The target was a bacterial serine acetyltransferase, an enzyme of cysteine biosynthesis. Its site consisted mostly of loops, with charged and aromatic side chains surrounding a patch of valine and glycine.

Target sequence: MISKLLSLYYHRYSRKYLIELEPETRIGAGIHFPHNGPIVINPKTKIGENCIIHPCVLLGGDRKTGAPVIGNNVFIGHGCKLIGKVVIGDYVFIAPGAIVTKDVYSDYIIGAGINNIIRTTGGRQEVERYSIKL

Starting antibody Fv: VH: QVQLKESGPGLVAPSQSLSITCTVSGLSLTDASLNWVRQPPGKGLEWLGMIQRDGNTLYNSTLKSRLSISKDNSKSQIFLKMNSLQTIDDARYYCVRDARGGFYFEYWGQGTLVTVSA VL: QAVVTQESALTTSPGETVTLTCRSSTGAVTNGHFANWVQEKPDHLFTGLIGATDDRFPGVPARFSGSLIGDKAALTITGAQTEDEAIYFCALRYDEETVFGGGTKLTVL

This is the structural model for those sequences.
Amino acid sequence: MISKLLSLYYHRYSRKYLIELEPETRIGAGIHFPHNGPIVINPKTKIGENCIIHPCVLLGGDRKTGAPVIGNNVFIGHGCKLIGKVVIGDYVFIAPGAIVTKDVYSDYIIGAGINNIIRTTGGRQEVERYSIKL
Amino acid sequence: QVQLKESGPGLVAPSQSLSITCTVSGLSLTDASLNWVRQPPGKGLEWLGMIQRDGNTLYNSTLKSRLSISKDNSKSQIFLKMNSLQTIDDARYYCVRDARGGFYFEYWGQGTLVTVSA
Amino acid sequence: QAVVTQESALTTSPGETVTLTCRSSTGAVTNGHFANWVQEKPDHLFTGLIGATDDRFPGVPARFSGSLIGDKAALTITGAQTEDEAIYFCALRYDEETVFGGGTKLTVL
């Protein structure tokens, strides 16, 4: 009974804010959605801790390979599309407008465009620039 | 078929350094991320660190000051160096192929036993 | 550092379903911990079974499945066989590091 009521409230809120994230999708602590806007997350997606996901992001499944697997402390910029079972390491910075269909290792910086590796280091510094500092 | 074989010194004196080599066959090291894991006698497994396909390394933070992981792609070899050994470092040391960058501990070597004689 | 806890031993019979669990000292286990399950058989023979919670590795029998049950990661063996007698380790990812559990000895009688 209680879980059904929570599911109904969840669906009402997700439609209001255009975020498609099924309640059964278990994600890491500290996920941050800085802005309202459409976000679609395949329920098979796996997301680590302290990730930042901007609007107009698709974490999309592919029947042949599965859904994205995203590490900890990943920044996913506005309008990014991660398609299929791509594995994203920790402290990866994915700039706005990126389309990612291949694995990305920890500390990488991905630029706009298709599978556009900008740097293979420095992702931690970029991601930490967007983390809240007190 | 991918195979991983560890080779090491067997016996090491206290306070000395350990060097272990993992020889990889059936796979190019430019396509592989490798982990080092150890199992002390009668205890569970302890992750030591990894080297990514591009050569970047990550370490267990409690051991980081004593560890160095490197590779030689042309020899298909991954190396573990550990300094300042004590009897608490007695273990079987394994290299482990990680298919997808730290999330998939798929293929394991048979391990090499290291004993620190007091 | 986080502590990963498993049952020390479980006993089952051929054809039965058995579930092994993996608990985190930091709270509930989620997909963000990317649970792995590894089998150890005699003579230090380690074989990966499951990665990222429920991804079965190629060649691993379909009777092995991974899941999250309550606050724990779980390995379920549906229709256990005598060759499944082994020690099973789970591993959980915390940030950039991996922590293994103490292992569960599964006996199949």
């Amino acid at each position: 009974m209680i879980s059904k009521l929570l599911s109904l409230y969840y669906h009402r809120y997700s439609r209001k804010y255009l975020i498609e994230l099924e309640p059964e999708t278990r994600i890491g602590a500290g996920i941050h959605f800085p802005h309202n806007g459409p976000i679609v997350i395949n329920p098979k997606t796996k997301i680590g801790e302290n990730c930042i996901i901007h609007p107009c992001v698709l974490l999309g499944g592919d029947r042949k390979t599965g859904a994205p697997v995203i590490g900890n402390n990943v920044f996913i910029g506005h309008g990014c599309k991660l398609i299929g079972k791509v594995v994203i390491g920790d402290y990866v910075f994915i700039a706005p407008g990126a389309i990612v269909t291949k694995d990305v290792y920890s500390d990488y910086i991905i630029g706009a465009g298709i599978n556009n590796i900008i740097r293979t280091t420095g992702g931690r510094q970029e991601v930490e620039r967007y983390s809240i500092k007190l | 078929q991918v195979q991983l074989k560890e080779s090491g010194p067997g016996l090491v004196a206290p306070s000395q350094s350990l060097s272990i080599t993992c020889t990889v066959s059936g796979l190019s090291l430019t396509d592989a991320s490798l982990n080092w894991v150890r199992q002390p006698p009668g205890k569970g497994l302890e992750w030591l660190g990894m080297i990514q396909r591009d050569g970047n390394t990550l370490y267990n933070s409690t051991l980081k000051s004593r560890l160095s992981i490197s590779k030689d792609n042309s020899k298909s070899q991954i190396f573990l160096k550990m300094n300042s050994l004590q009897t608490i470092d007695d273990a079987r040391y394994y290299c482990v192929r990680d298919a997808r960058g730290g999330f998939y501990f798929e293929y394991w070597g048979q391990g090499t036993l290291v004993t620190v004689s007091a | 550092q986080a502590v990963v806890t498993q049952e020390s031993a479980l006993t089952t019979s051929p054809g039965e379903t058995v579930t092994l669990t993996c608990r985190s000292s930091t709270g509930a286990v989620t997909n963000g911990h990317f649970a792995n399950w590894v089998q150890e058989k005699p003579d230090h023979l380690f074989t990966g079974l499951i990665g990222a919670t429920d991804d079965r590795f190629p060649g691993v029998p379909a009777r092995f499945s991974g899941s999250l049950i309550g606050d724990k990661a779980a390995l379920t063996i549906t229709g256990a066989q005598t060759e499944d007698e082994a020690i099973y380790f789970c591993a959980l990812r915390y940030d950039e590091e991996t922590v293994f559990g103490g292992g569960t000895k599964l006996t199949v009688l």

Heavy- and light-chain residues carry the prefixes H: and L:, and target residues carry none; numbering is sequential along each chain. All structures and outcomes came from computational predictions evaluated at the interface, and none was measured. Each candidate was compared with the parent, the best design up to that point.

The first candidate carried L:Gly32Ser in CDR-L1, where the glycine grazed Ile47, Gly48 and Asn72. Its predicted affinity trailed the parent's. The serine packed against Gly48, but neighbouring L:Asn31 lost its hydrogen bond to the Arg26 backbone, suggesting that the loop had adjusted at some cost.

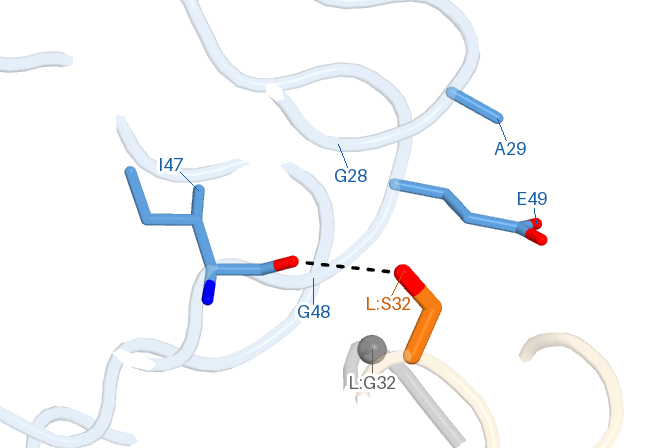
L:Gly32Ser beside Ile47, Gly48 and Glu49, with the old side chain gray, the new one orange and target residues blue. In every panel, a dashed line is a polar contact in that particular model; some don't hold up in repeat predictions, and the text doesn't count them.

H:Arg100Pro was paired with L:Gly32Arg. In CDR-H3, H:Arg100 had formed a salt bridge with Asp103, hydrogen-bonded to the Lys85 backbone and lain against Val87. Computed affinity was far lower than the parent's. Proline retained packing but neither polar bond, while L:Arg32 gained a salt bridge with Glu49. The lost bonds or a stiffened CDR-H3 may have outweighed that gain, although the swaps were not separated.

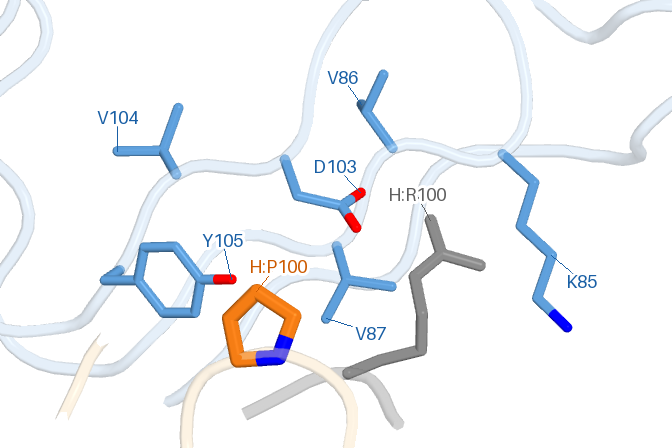
H:Arg100Pro near Lys85, Val87 and Asp103.

The next candidate combined L:Asn31Trp and L:Gly32Gln, replacing the same glycine and an asparagine that touched Arg26 and Lys46. With both in place, the binder was predicted to roughly match the parent, which was retained. Tryptophan kept the packing but not the backbone bond to Arg26, and glutamine hydrogen-bonded to Glu49 and the Ala29 backbone. Larger residues evidently fitted here without a net benefit.

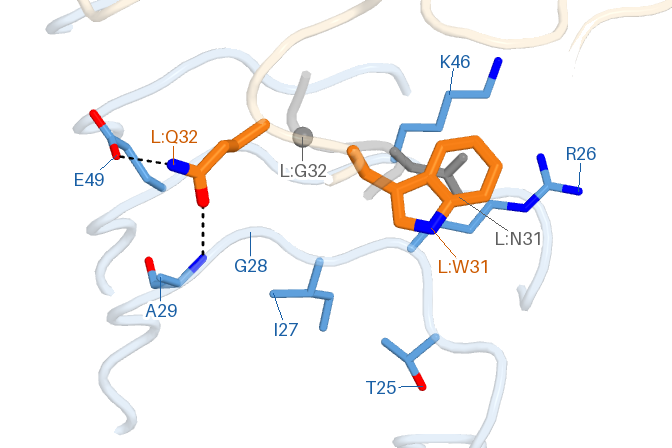
L:Asn31Trp and L:Gly32Gln near Arg26, Ala29, Lys46 and Glu49.

H:Arg100Thr revisited the arginine linking Asp103 and Lys85. It rendered the modelled binder less potent. Threonine contacted only Val87. Consistent with the proline candidate, this position seemed to need a long, positive side chain to reach both polar partners.

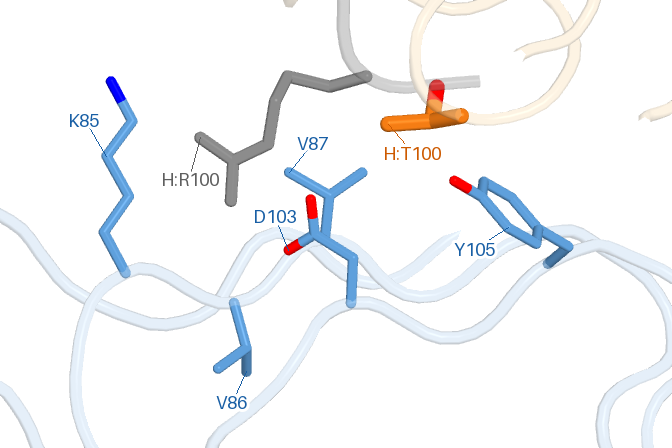
H:Arg100Thr near Lys85, Val87 and Asp103.

L:Asp54Ser and L:Tyr94Asn replaced a CDR-L2 aspartate salt-bridged to Lys46 and a CDR-L3 tyrosine with no steady target contact. The affinity they conferred was predicted to fall below the parent's. Serine held Lys46 by a neutral hydrogen bond, and L:Asn94 stayed uninvolved. Loss of the charge pair was the simplest explanation, though the tyrosine might have supported its own loop.

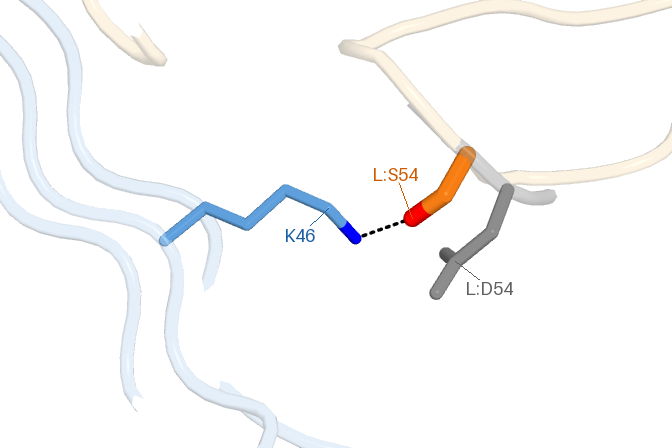
L:Asp54Ser beside Lys46.

H:Tyr104Glu accompanied L:Gly32Val. The tyrosine had only brushed Val69, Lys85 and Val87, and the glycine was similarly peripheral. Expected affinity was far lower, and no reliable pose emerged. Contacts therefore offered no explanation, though a charge beside the valines or a branched residue in CDR-L1 could have been disruptive.

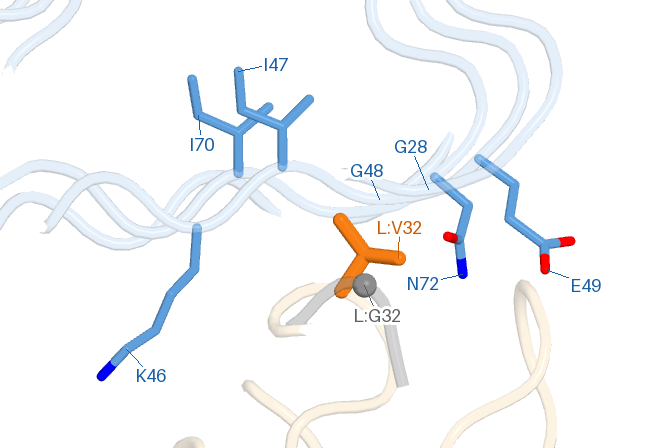
L:Gly32Val, laid onto the parent's pose, near Ile47, Gly48 and Asn72.

L:Thr30Ile and L:Arg93Asn altered a threonine skimming Ile27 and Gly28 and a CDR-L3 arginine salt-bridged to Asp90. With these swaps, the binder was predicted to underperform the parent by a wide margin. It could not be placed with confidence. The arginine's charge pair was the more obvious loss, but this candidate could not apportion the effect.

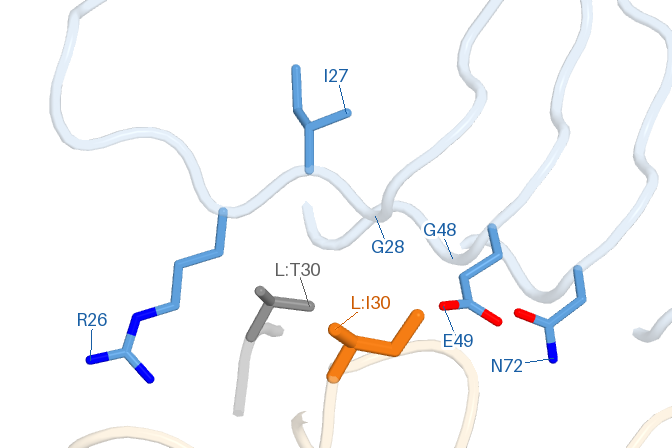
L:Thr30Ile near Ile27, Gly28 and Glu49.

H:Arg53Val replaced a CDR-H2 arginine that packed against and hydrogen-bonded to Tyr105. It rendered the binder more potent in the prediction and became the parent. Valine kept the packing, H:Gln52 engaged Ser106 more fully, and H:Asp54 gained contact with Thr120 while losing its bond to Tyr108. A compact hydrophobic group probably suited the aromatic ring and let its neighbours settle.

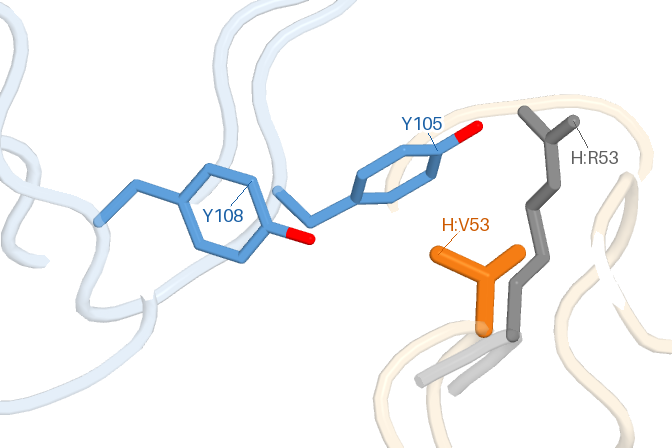
H:Arg53Val near Tyr105 and Tyr108.

H:Phe103Leu and L:Asp55Trp exchanged a ring lying on Val69, Gly71 and Val87 and an aspartate bridging Lys46 and Lys85. The predicted affinity trailed far behind the parent's. Leucine reached only Val87; tryptophan packed on Val69, Lys85 and Val87 but could form neither salt bridge. Added hydrophobic contact apparently failed to repay the combined losses.

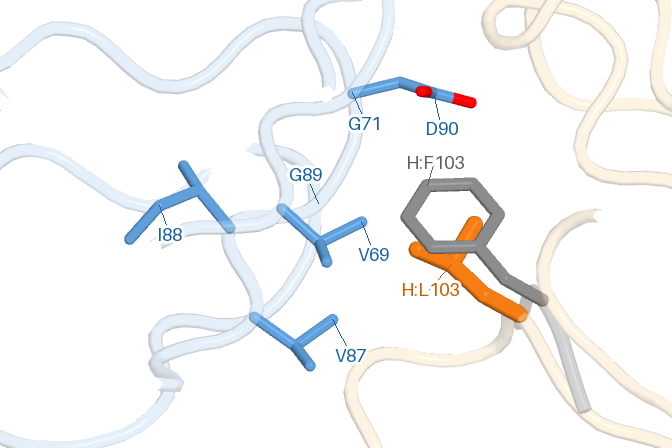
H:Phe103Leu near Val69, Gly71 and Val87.

L:Arg93Ile changed only the arginine paired with Asp90. Computed affinity was far lower. Isoleucine scarcely reached Asp90, the pose shifted, and H:Gln52 lost its hold on Ser106. Together with the asparagine candidate, this suggested that the salt bridge helped orient the whole Fv.

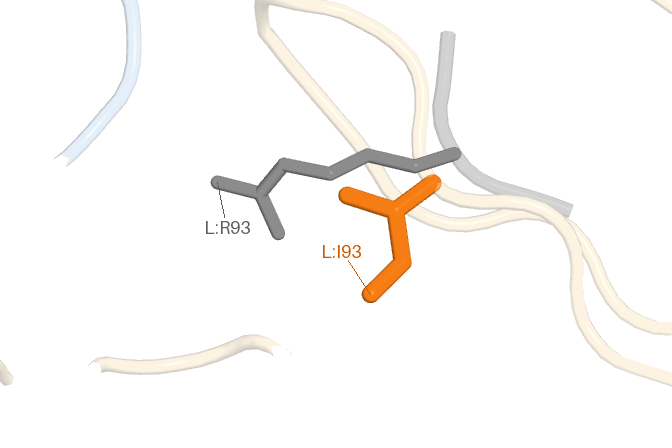
L:Arg93Ile, with the parent laid onto the new pose and no target residue close enough to be drawn.

H:Gly101Ser and H:Phe103Tyr modified a glycine grazing Val87, Gly89 and Tyr105, and the ring on the valine patch. With both in place, the modelled binder performed about as well as the parent, which was kept. Serine hydrogen-bonded to the Val87 and Val104 backbones and tyrosine to Asp90. The cost of stripping water from these polar groups may have cancelled the new bonds.

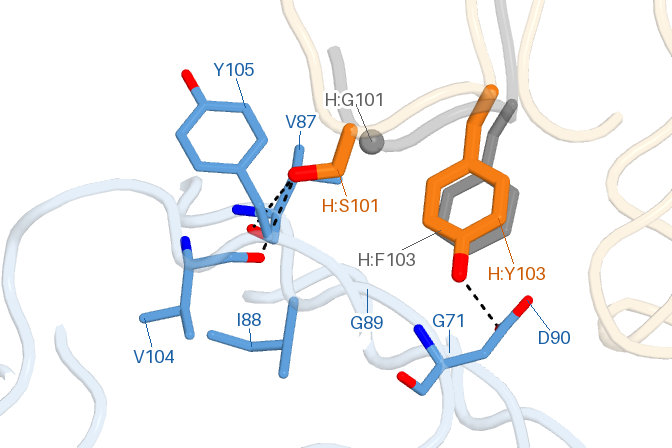
H:Gly101Ser and H:Phe103Tyr near Val87, Asp90 and Val104.

L:Asp54Gln and L:Asp95Trp replaced a salt-bridge partner of Lys46 and a residue whose backbone bonded to Asn72. They rendered the binder far less potent by prediction, and its pose was uncertain. Neutralizing L:Asp54 may again have hurt, or tryptophan may have crowded CDR-L3; no contacts were available to decide.

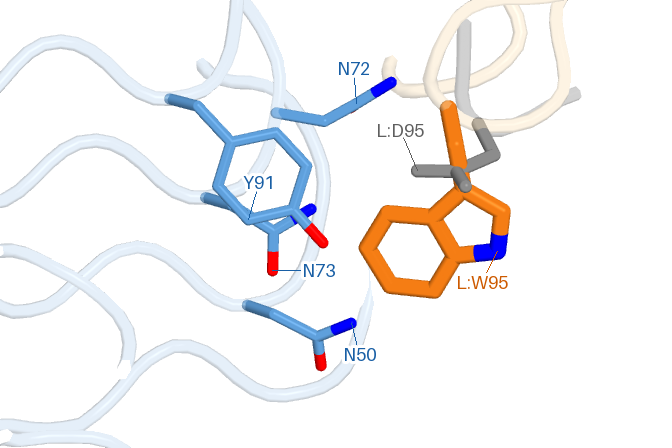
L:Asp95Trp near Asn72, Asn73 and Tyr91.

H:Gly101Ala was combined with L:Glu96Gln. The glycine made only glancing contacts, while the glutamate formed a salt bridge with Arg124 but packed on Tyr91 and the like-charged Asp90. The predicted affinity exceeded the parent's, and both swaps were carried forward. Alanine packed against Val87 and Tyr105, and glutamine preserved its predecessor's packing while giving up the salt bridge. Filling a small gap, relieving repulsion from Asp90, or both could have been responsible.

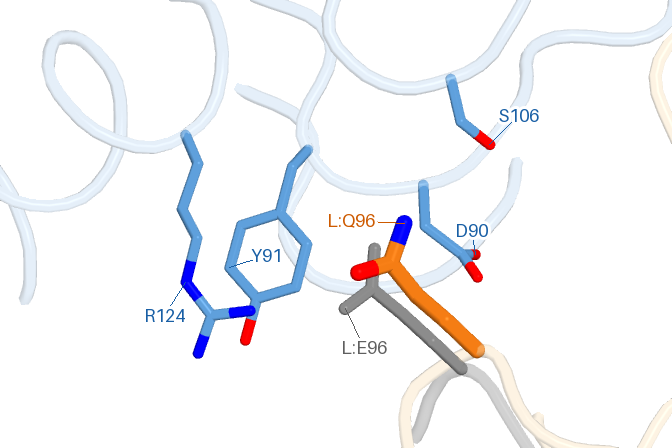
L:Glu96Gln near Asp90, Tyr91 and Arg124.

H:Ser33Thr and H:Phe103Lys changed a CDR-H1 serine at the edge of Tyr105 and the ring now covering Gly71, Val87, Gly89 and Asp90. Expected affinity was similar, and the parent stood. Threonine remained marginal, while lysine kept contact with Val87 and formed a salt bridge with Asp90. The charge pair plausibly compensated for the reduced packing.

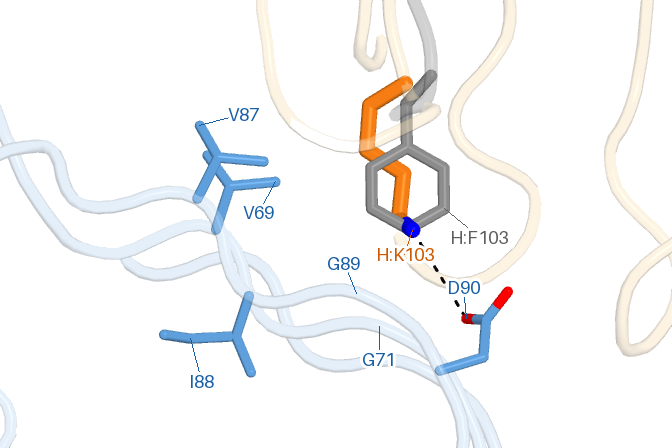
H:Phe103Lys near Gly71, Val87 and Asp90.

L:Asn31Ile was paired with L:Gly32Ser. In this parent, the asparagine merely packed on Arg26, and the glycine's backbone bonded to Asn72. With both swaps, the binder was predicted to outbind the parent, and they were adopted. Isoleucine packed on Arg26, Ile27 and Lys46; serine kept the Asn72 bond and added contacts with Gly48 and Glu49. Serine alone had been unfavorable in the starting design, so its value probably depended on the isoleucine or on the intervening swaps.

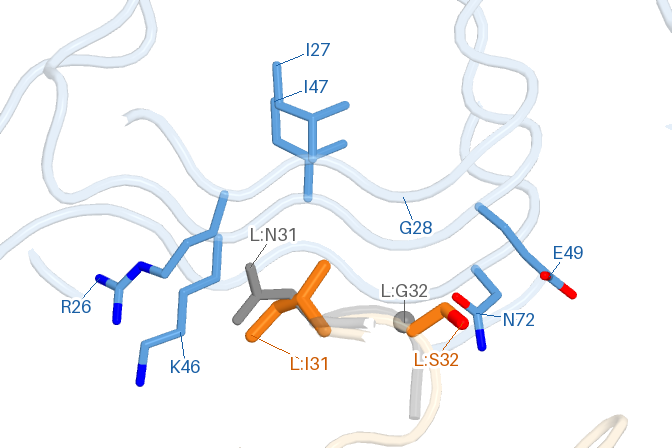
L:Asn31Ile and L:Gly32Ser near Arg26, Ile27, Lys46, Glu49 and Asn72.

This candidate was the best overall, carrying H:Arg53Val, H:Gly101Ala, L:Asn31Ile, L:Gly32Ser and L:Glu96Gln. Its interface was modelled with confidence, and its predicted affinity far exceeded that of the starting design.

Final sequence: VH: QVQLKESGPGLVAPSQSLSITCTVSGLSLTDASLNWVRQPPGKGLEWLGMIQVDGNTLYNSTLKSRLSISKDNSKSQIFLKMNSLQTIDDARYYCVRDARAGFYFEYWGQGTLVTVSA VL: QAVVTQESALTTSPGETVTLTCRSSTGAVTISHFANWVQEKPDHLFTGLIGATDDRFPGVPARFSGSLIGDKAALTITGAQTEDEAIYFCALRYDQETVFGGGTKLTVL

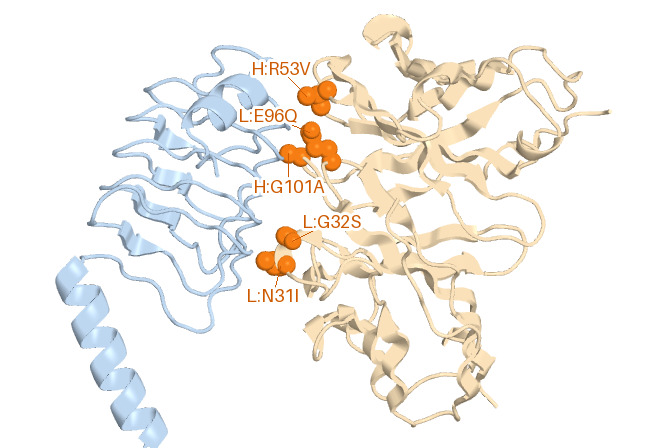
The final complex, with the target pale blue, the binder pale orange and side chains differing from the start as orange spheres.

Overall, the predictions favored a binder that answered the target's charges: arginine at L:93 for Asp90, arginine at H:100 for Asp103 and the Lys85 backbone, and, on evidence from paired swaps, aspartates at L:54 and L:55 for Arg26, Lys46 and Lys85. Between these anchors they favored compact hydrophobic residues, with valine at H:53 on Tyr105 and, each as half of a pair, alanine at H:101 on Val87 and isoleucine at L:31 on Ile27. The accompanying serine at L:32 fitted against Gly48, and neutral glutamine at L:96 hydrogen-bonded to Arg124 without placing an acid beside Asp90. Phenylalanine at H:103 covered the valine and glycine patch, while tyrosine or lysine reaching Asp90 appeared tolerable. The predictions argued against trading the anchoring salt bridges for nonpolar contact, and against assuming that extra bulk or hydrogen bonds would by themselves improve binding.